# Binder swaps against the Knr4/Smi1-like domain protein from Gemmataceae

The target is a Knr4/Smi1-like domain-containing protein from Gemmataceae.

Target sequence: MELREVLRGDKHQWDGNTPISPVDLADLVVWSPALLPTEYLDLLRLSNGGHASLAGYPSYARIWPARAVIEYNRVYEIQQCVPGFVGFGDDGGEVLIGFDTRHDSPYPIRAVPFTPMEWSSAIDVADDFHEFIGRMLQRG

Starting minibinder: SREALREALRALEERIERLEVQGTGTKEEVKAAIRAAFEALGDERPEEREASFDRAYAFPGDDPEDQRDFLIRALEAAQRRVERALRQ

Predicted starting complex, target first:
Amino acid sequence: MELREVLRGDKHQWDGNTPISPVDLADLVVWSPALLPTEYLDLLRLSNGGHASLAGYPSYARIWPARAVIEYNRVYEIQQCVPGFVGFGDDGGEVLIGFDTRHDSPYPIRAVPFTPMEWSSAIDVADDFHEFIGRMLQRG
Amino acid sequence: SREALREALRALEERIERLEVQGTGTKEEVKAAIRAAFEALGDERPEEREASFDRAYAFPGDDPEDQRDFLIRALEAAQRRVERALRQ
């Protein structure tokens, strides 16, 4: 399924934003401690984050705008608490969603609760970003 | 060091000026300036950042104006990081 069709159509439960600005894209790629997946960057170029209902766990995801990715990883000290975890979203509650960069690309997607924020609390979500975003529910 | 940071800042500023005023500069020259800046900041893993840069750069398409604008924005992002470090 084409990402463009999924994010811009009314067939899926996606609540998006305007495309990422060149400034925010440059800031994100200069900031990132890990290789950012191509499909994740494609999503941001179509919609700078957004919200989606998903099949499986988690059943809901917020994908953060690039500015928030930079800010939240810094403010929550995510790399200090969970080395190699690069947060890009949450479940609408108290669980972070991110890339497990302890592996080579493509990175598995993991969920890590805020409390306790550590690898031993991590939950498997998806084998990669493609699988993760492919769980987006269609509209009835 | 502060001396390395000042040197990196001058290099970043030079690349911005060349792109803005002369319209000259390559992706590789920009990446090299950004790499030098992050080395001065203490970064030991430039390959991942540069790979993400390459992926993002591939998506502006073939328009030279969009490509040049992306390069300038990336240099400015690195510049802000170096300037922040110099103020501490």
């Amino acid at each position: 399924m084409e990402l463009r069709e999924v994010l811009r159509g009314d067939k899926h439960q996606w609540d998006g934003n305007t495309p990422i600005s060149p400034v925010d894209l440059a800031d994100l790629v200069v900031w990132s401690p890990a290789l950012l997946p191509t499909e994740y960057l494609d999503l941001l170029r179509l919609s700078n984050g957004g919200h989606a209902s998903l099949a499986g766990y988690p059943s809901y995801a917020r994908i953060w705008p690039a500015r928030a990715v930079i800010e939240y990883n810094r403010v929550y000290e995510i790399q200090q608490c969970v080395p190699g975890f690069v947060g890009f979203g949450d479940d609408g509650g108290e669980v972070l969603i991110g890339f497990d960069t302890r592996h080579d690309s493509p990175y598995p997607i993991r969920a890590v609760p805020f409390t306790p924020m550590e690898w031993s609390s991590a939950i498997d979500v998806a084998d990669d970003f493609h699988e993760f975003i492919g769980r987006m529910l269609q509209r009835g | 060091s502060r001396e390395a940071l000042r040197e990196a800042l001058r290099a970043l500023e030079e690349r911005i000026e060349r792109l803005e005023v002369q319209g000259t500069g390559t992706k590789e020259e920009v990446k090299a300036a950004i790499r030098a800046a992050f080395e001065a900041l203490g970064d030991e893993r430039p390959e991942e950042r540069e790979a993400s840069f390459d992926r993002a750069y591939a998506f502006p398409g073939d328009d030279p104006e969009d490509q040049r604008d992306f390069l300038i924005r990336a240099l400015e992002a690195a510049q802000r990081r170096v300037e922040r470090a110099l103020r501490q």

All structures and binding outcomes here are computer estimates from predicted interfaces; nothing has been measured in the lab.

## S52W + A77H

The first candidate changes two helix positions in the starting design, which is the current lead. Ser52, on the binder's helix 3, packs against target Val29 and Leu36 and hydrogen-bonds to the backbone of Ala34 and Leu36. Ala77, on helix 4, sits against target Asp27 and Val30.

For S52W with A77H, the model expects binding to fall sharply, so the lead stays put. It finds no pose worth trusting, so the new contacts can't be read. Both new side chains are much bulkier, and crowding is a plausible reason, though the pair can't be separated.

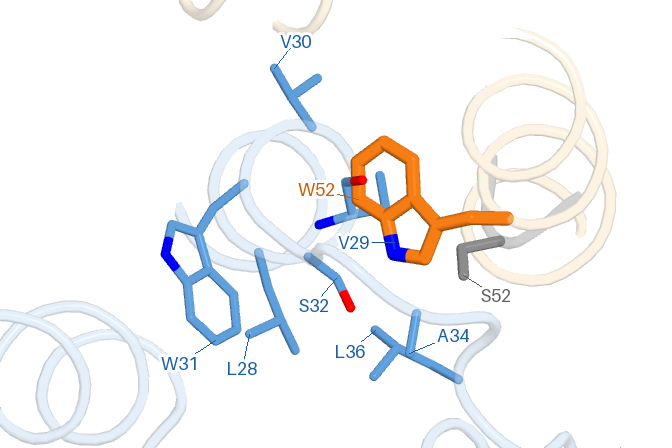
Close-up of S52W laid onto the earlier design's pose, with the old side chain gray, the new one orange and target residues, including Val29, Ala34 and Leu36, blue. Only one of the repeated predictions is pictured each time, with dashes for its possible hydrogen bonds; a bond that most other predictions lack is treated as absent in the text.

## R49A + S52F

Next, Ser52 is swapped again, this time alongside Arg49, also on helix 3. In the lead, Arg49 packs on target Val30 and hydrogen-bonds to that residue's backbone.

Binding-wise, the R49A + S52F variant is predicted to be impaired, and it is dropped. Again there is no reliable pose. Alanine can't replace arginine's side-chain hydrogen bond, and phenylalanine is far larger than serine; either could contribute.

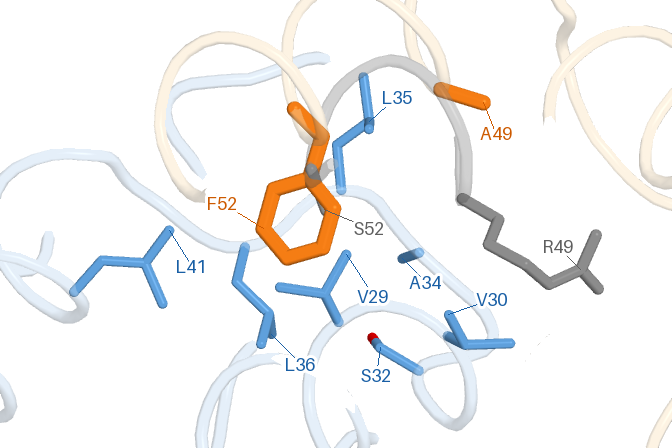
Close-up of S52F and R49A, with target residues including Val29, Val30, Leu35 and Leu36.

## R49Q

This single swap tests Arg49 alone, with the same contacts to target Val30 at stake.

What R49Q produces, where the target is concerned, is weaker predicted binding. The lead is unchanged. Glutamine is polar and could still hydrogen-bond, but it is shorter than arginine and has no charge. Since the model gives no dependable pose, the loss of positive charge is only a likely reason.

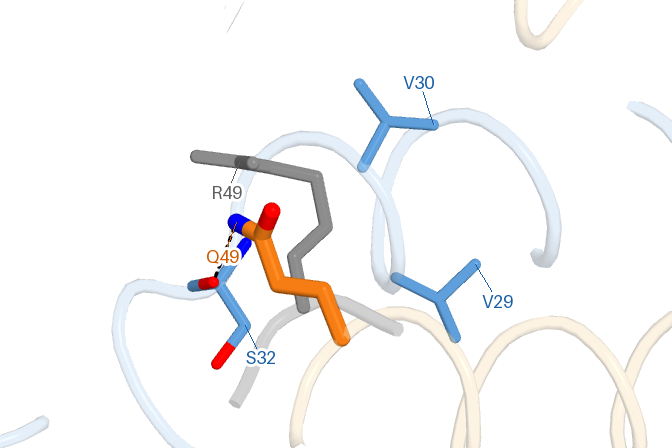
Close-up of R49Q, with target residues Val29, Val30 and Ser32.

## S52L + F59L

Here Ser52, with the contacts described above, changes together with Phe59, further along helix 3. Phe59 packs on target Asp42 and Arg45, and its backbone hydrogen-bonds to Arg45.

With S52L and F59L, the binder is expected to bind more tightly, and this candidate becomes the current lead. Leu52 now packs on target Val29, Leu35, Leu36 and Leu41, giving up serine's hydrogen bonds. Leu59 reaches target Leu25, Leu41 and Arg45. Greasy, medium-sized side chains plausibly suit this leucine-rich patch, but the two swaps aren't tested apart.

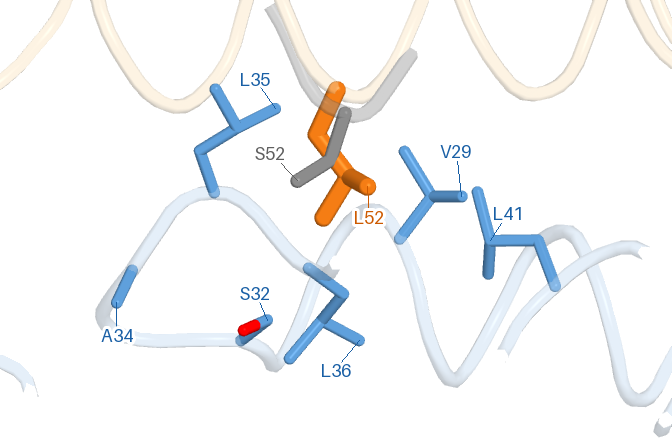
Close-up of S52L, with target residues including Val29, Leu35, Leu36 and Leu41.

## R73I

Arg73 is on helix 4, where it packs against target Pro22 and Val23.

In silico, R73I should lower affinity for the target by a wide margin, so the lead stands. That may look odd, because isoleucine is greasy and so are its neighbors. No trustworthy pose comes back, and the earlier contacts don't explain the size of the drop. Isoleucine's branched bulk may simply fit badly here.

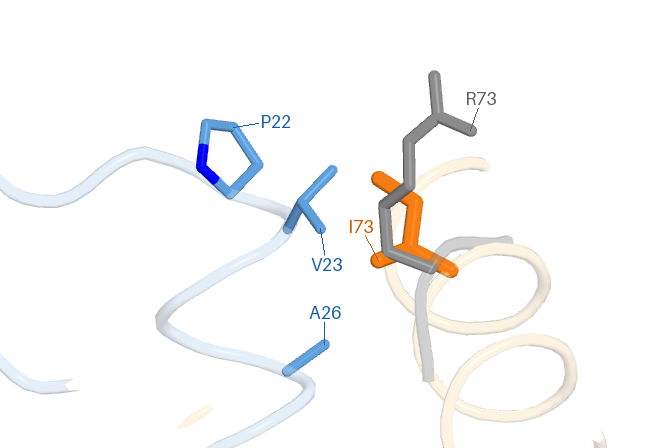
Close-up of R73I, with target residues Pro22, Val23 and Ala26.

## E48L

Glu48, on helix 3, makes only marginal contact with target Pro33, Ala34 and Leu35.

For E48L, the model expects binding to rise, and the swap is carried forward. Leu48 itself only grazes target Leu35. Elsewhere, binder Arg49 gains a hydrogen bond to the backbone of target Val29 and Arg81 gains one to the backbone of Val30, while Ala77 loses its contact with Asp27. A likely reason is that an uncharged, greasy side chain is more at home beside Leu35 than a negatively charged one.

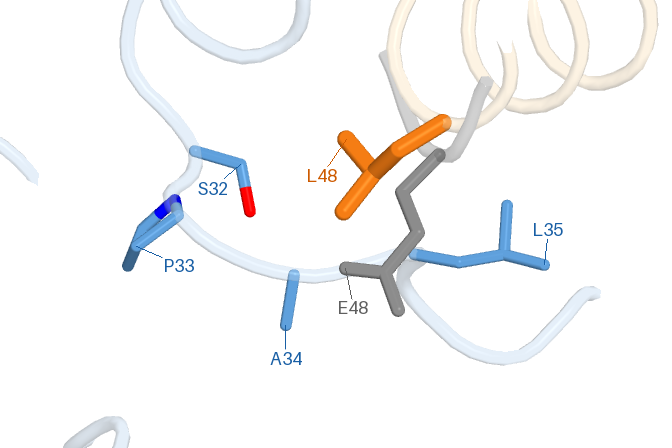
Close-up of E48L, with target residues Ser32, Pro33, Ala34 and Leu35.

## G61Q + R81M

Gly61 is in a loop and has no lasting contact with the target. Arg81, on helix 4, hydrogen-bonds to the backbone of target Val30.

Binding-wise, the G61Q + R81M variant is predicted to be badly impaired, and it goes no further. The pose is too uncertain to interpret. Methionine can't supply arginine's charge or its hydrogen bond, which may matter, but the loop swap could be just as much to blame.

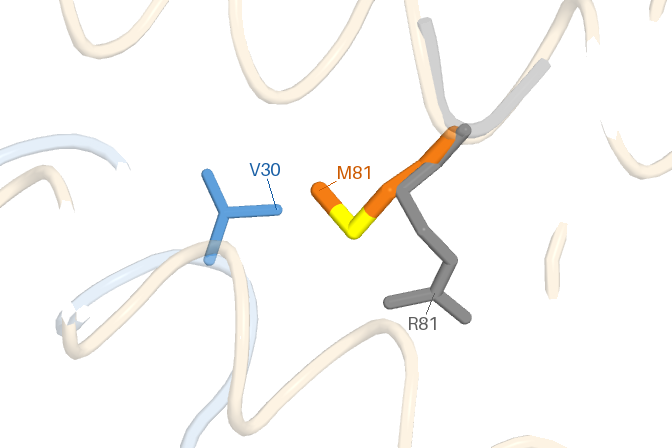
Close-up of R81M laid onto the earlier design's pose, with target residue Val30.

## R73A

Back to Arg73, still packed on target Pro22 and Val23 in the current lead.

What R73A produces, where the target is concerned, is tighter predicted binding, making it the new lead. Ala73 keeps contact with target Val23 but not Pro22, which binder Asp66 now packs against instead. Arginine's charge evidently isn't needed here in the model. Alongside the isoleucine result, this suggests that a small side chain is easier to accommodate.

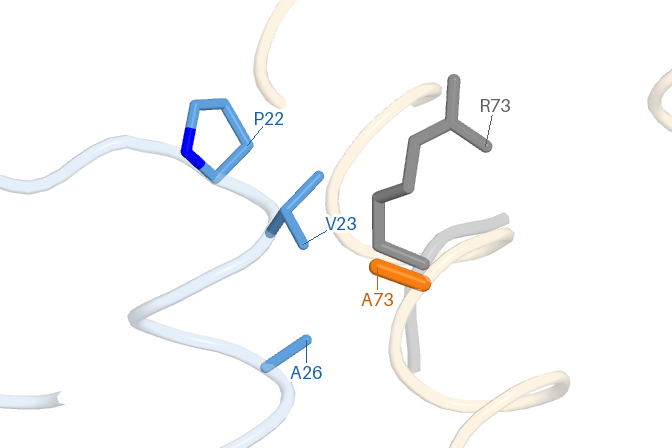
Close-up of R73A, with target residues Pro22, Val23 and Ala26.

## L48E

This swap puts glutamate back at position 48, where the lead's Leu48 lightly touches target Leu35.

With L48E, the binder is expected to bind far less tightly, and the lead is kept. Glu48 just brushes target Ala34 and Leu35. Two neighboring contacts also vanish: binder Ala51 with Leu35, and Asp69 with Pro22. The result agrees with the earlier E48L swap, and a charged group beside greasy Leu35 is again the likely problem.

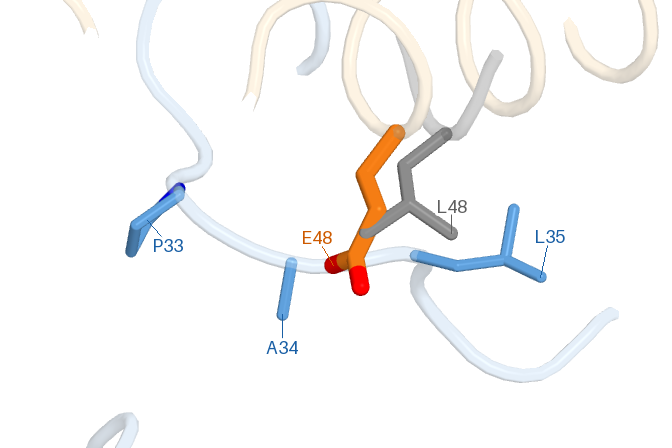
Close-up of L48E, with target residues Pro33, Ala34 and Leu35.

## E47D

Glu47 neighbors position 48 on helix 3 but has no steady contact with the target.

In silico, E47D should not alter affinity for the target, so the lead stays as it is. Asp47 doesn't make steady contact either. The swap keeps the negative charge and shortens the side chain slightly, at a spot the target doesn't appear to notice.

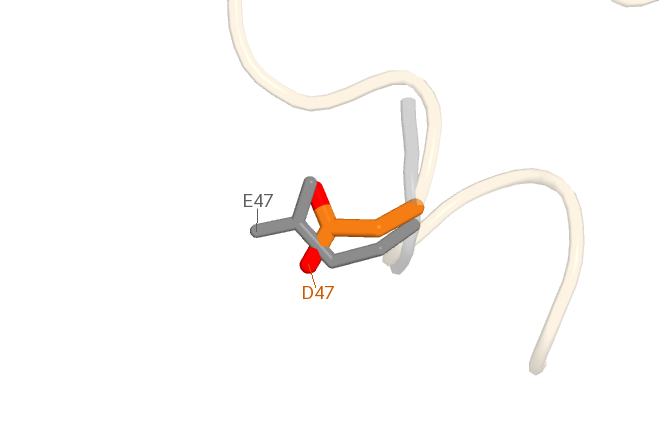
Close-up of E47D, where no target residue is close enough to be drawn.

## A77F

Ala77, on helix 4, now packs only on target Val30.

For A77F, the model expects binding to hold about level, so the swap isn't adopted. Phe77 does reach more of the target: Asp27, Val30 and Trp31. Binder Arg55 also gains packing on Thr38 and Leu41. Against that, Arg49 loses its hydrogen bond to the backbone of Val29, Arg81 loses its bond to the backbone of Val30, and Ala51 no longer packs on Leu35. The gains and losses plausibly cancel.

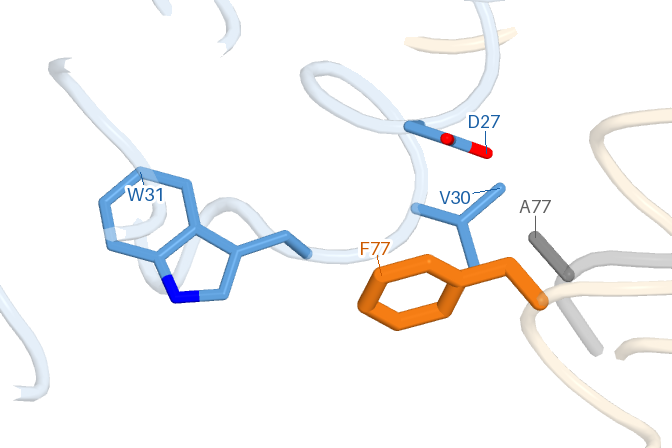
Close-up of A77F, with target residues Asp27, Val30 and Trp31.

## D69E + R81K

Both residues are on helix 4. Asp69 packs on target Pro22, and Arg81 hydrogen-bonds to the backbone of Val30.

Binding-wise, the D69E + R81K variant is predicted to be improved, and it becomes the current lead. Glu69 still packs on Pro22, while Lys81 only skims Val30 and loses the hydrogen bond. These contacts don't explain the gain. Both swaps do preserve charge, so neither is a drastic change, but their separate effects are unknown.

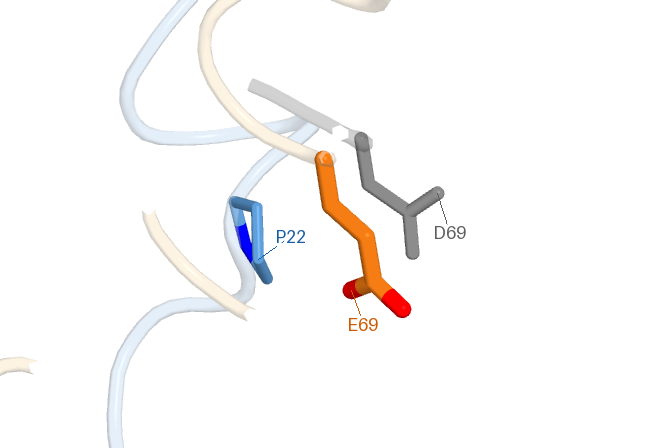
Close-up of D69E, with target residue Pro22.

## K31R

Lys31 is on helix 2, with no steady contact to the target.

What K31R produces, where the target is concerned, is essentially unaltered predicted binding, and the lead remains. Arg31 doesn't settle against the target either. Binder Lys81 picks up packing on Val30, without a visible benefit. One positive residue replaces another away from the interface, so a flat result is unsurprising.

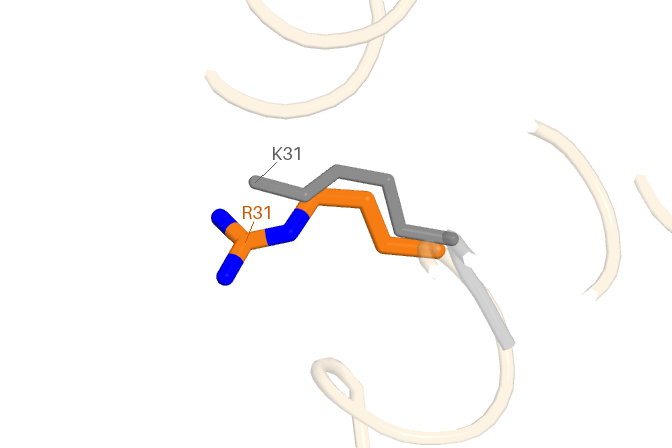
Close-up of K31R, where no target residue is close enough to be drawn.

## R49K + P60L

Arg49 now hydrogen-bonds to the backbone of target Val29, Val30 and Ser32. Pro60, also on helix 3, makes no steady contact.

With R49K and P60L, the binder is expected to bind more tightly, and both swaps are carried forward. Lys49 keeps all three hydrogen bonds, which fits the idea that a positive charge is useful here. Leu60 adds packing on target Pro22. That new greasy contact is a reasonable explanation, though the pair was only tried together.

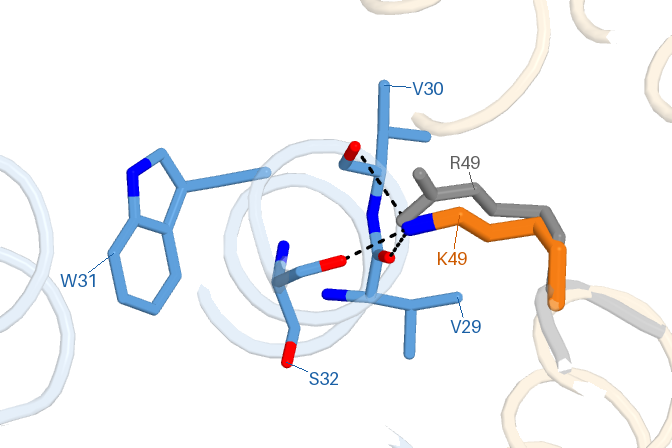
Close-up of R49K, with target residues Val29, Val30, Trp31 and Ser32.

## D66F + K81F

Asp66, on helix 4, packs on target Pro22 and forms a salt bridge with Arg45. Lys81 lightly touches target Val30.

In silico, D66F with K81F should lower affinity for the target severely, so the lead is retained. No believable pose emerges. Phenylalanine can't form the salt bridge to Arg45, a likely cost, but the loss of charge at position 81 may contribute too.

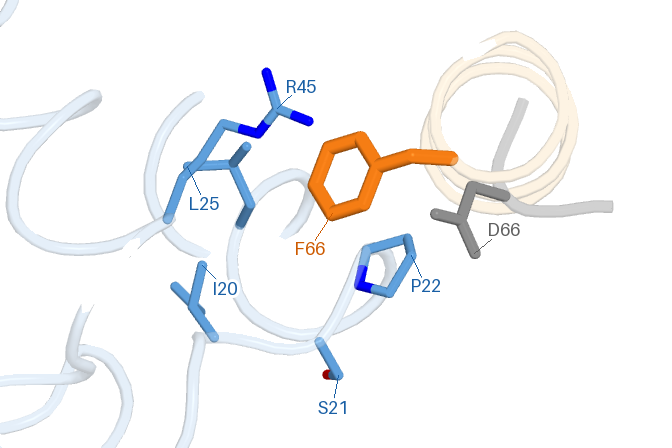
Close-up of D66F, with target residues including Pro22, Leu25 and Arg45.

## A77M + R80H

Ala77 packs on target Val30, and its helix 4 neighbor Arg80 forms a salt bridge with target Asp27.

For A77M with R80H, the model expects binding to fall steeply, and the lead is left alone. The interface can't be read with confidence. Histidine is shorter than arginine and often uncharged, so a weakened link to Asp27 is a fair guess. The methionine's share is unknown.

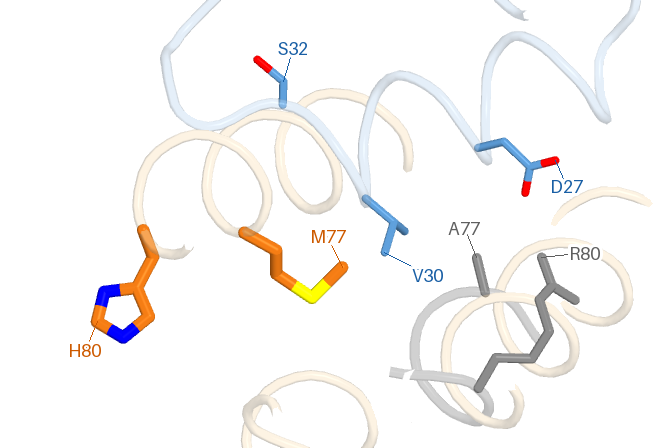
Close-up of A77M and R80H laid onto the earlier design's pose, with target residues Asp27, Val30 and Ser32.

## The best design overall

The lead after R49K + P60L finishes as the best design, with much stronger predicted binding than the start. It carries S52L, F59L, E48L, R73A, D69E, R81K, R49K and P60L.

Final sequence: SREALREALRALEERIERLEVQGTGTKEEVKAAIRAAFEALGDERPELKEALFDRAYALLGDDPEDQREFLIAALEAAQRKVERALRQ

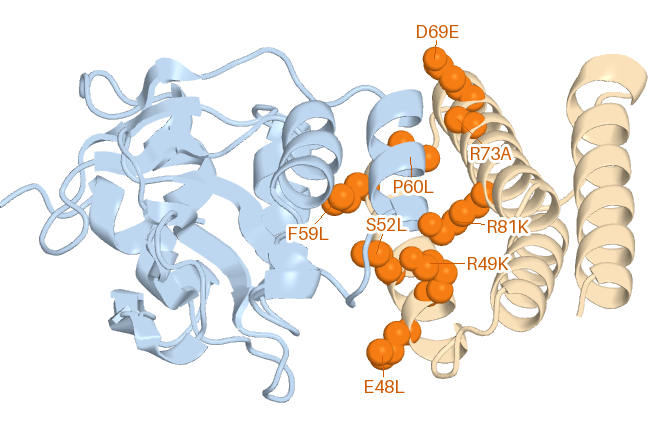
The whole final complex, with the target pale blue, the binder pale orange and the side chains that differ from the start shown as orange spheres.

## What this target wants from a binder

The predictions favor a greasy helix 3 face with charged residues around it. Leucine suits position 48, the clearest case, since glutamate loses there in both directions. Leucines at 52, 59 and 60 pack on the target's leucines, Val29 and Pro22, but their individual contributions are unproven. Tryptophan and phenylalanine at 52 appear only in losing pairs, so large aromatics look risky there.

Position 49 favors a positive side chain that can hydrogen-bond to the target's backbone around Val29 to Ser32; glutamine alone loses. On helix 4, the predictions favor keeping Asp66 opposite target Arg45 and Arg80 opposite target Asp27, though each was replaced only as part of a pair. Lysine is acceptable at 81, while uncharged replacements occur only in losing pairs.

Position 73 favors small alanine over isoleucine. Alanine also serves well at 77, where phenylalanine adds contacts but no predicted gain. Phe38, Arg55, Ala56 and Phe70 touch the target throughout but were never swapped, so keeping them is the cautious choice, not a tested one.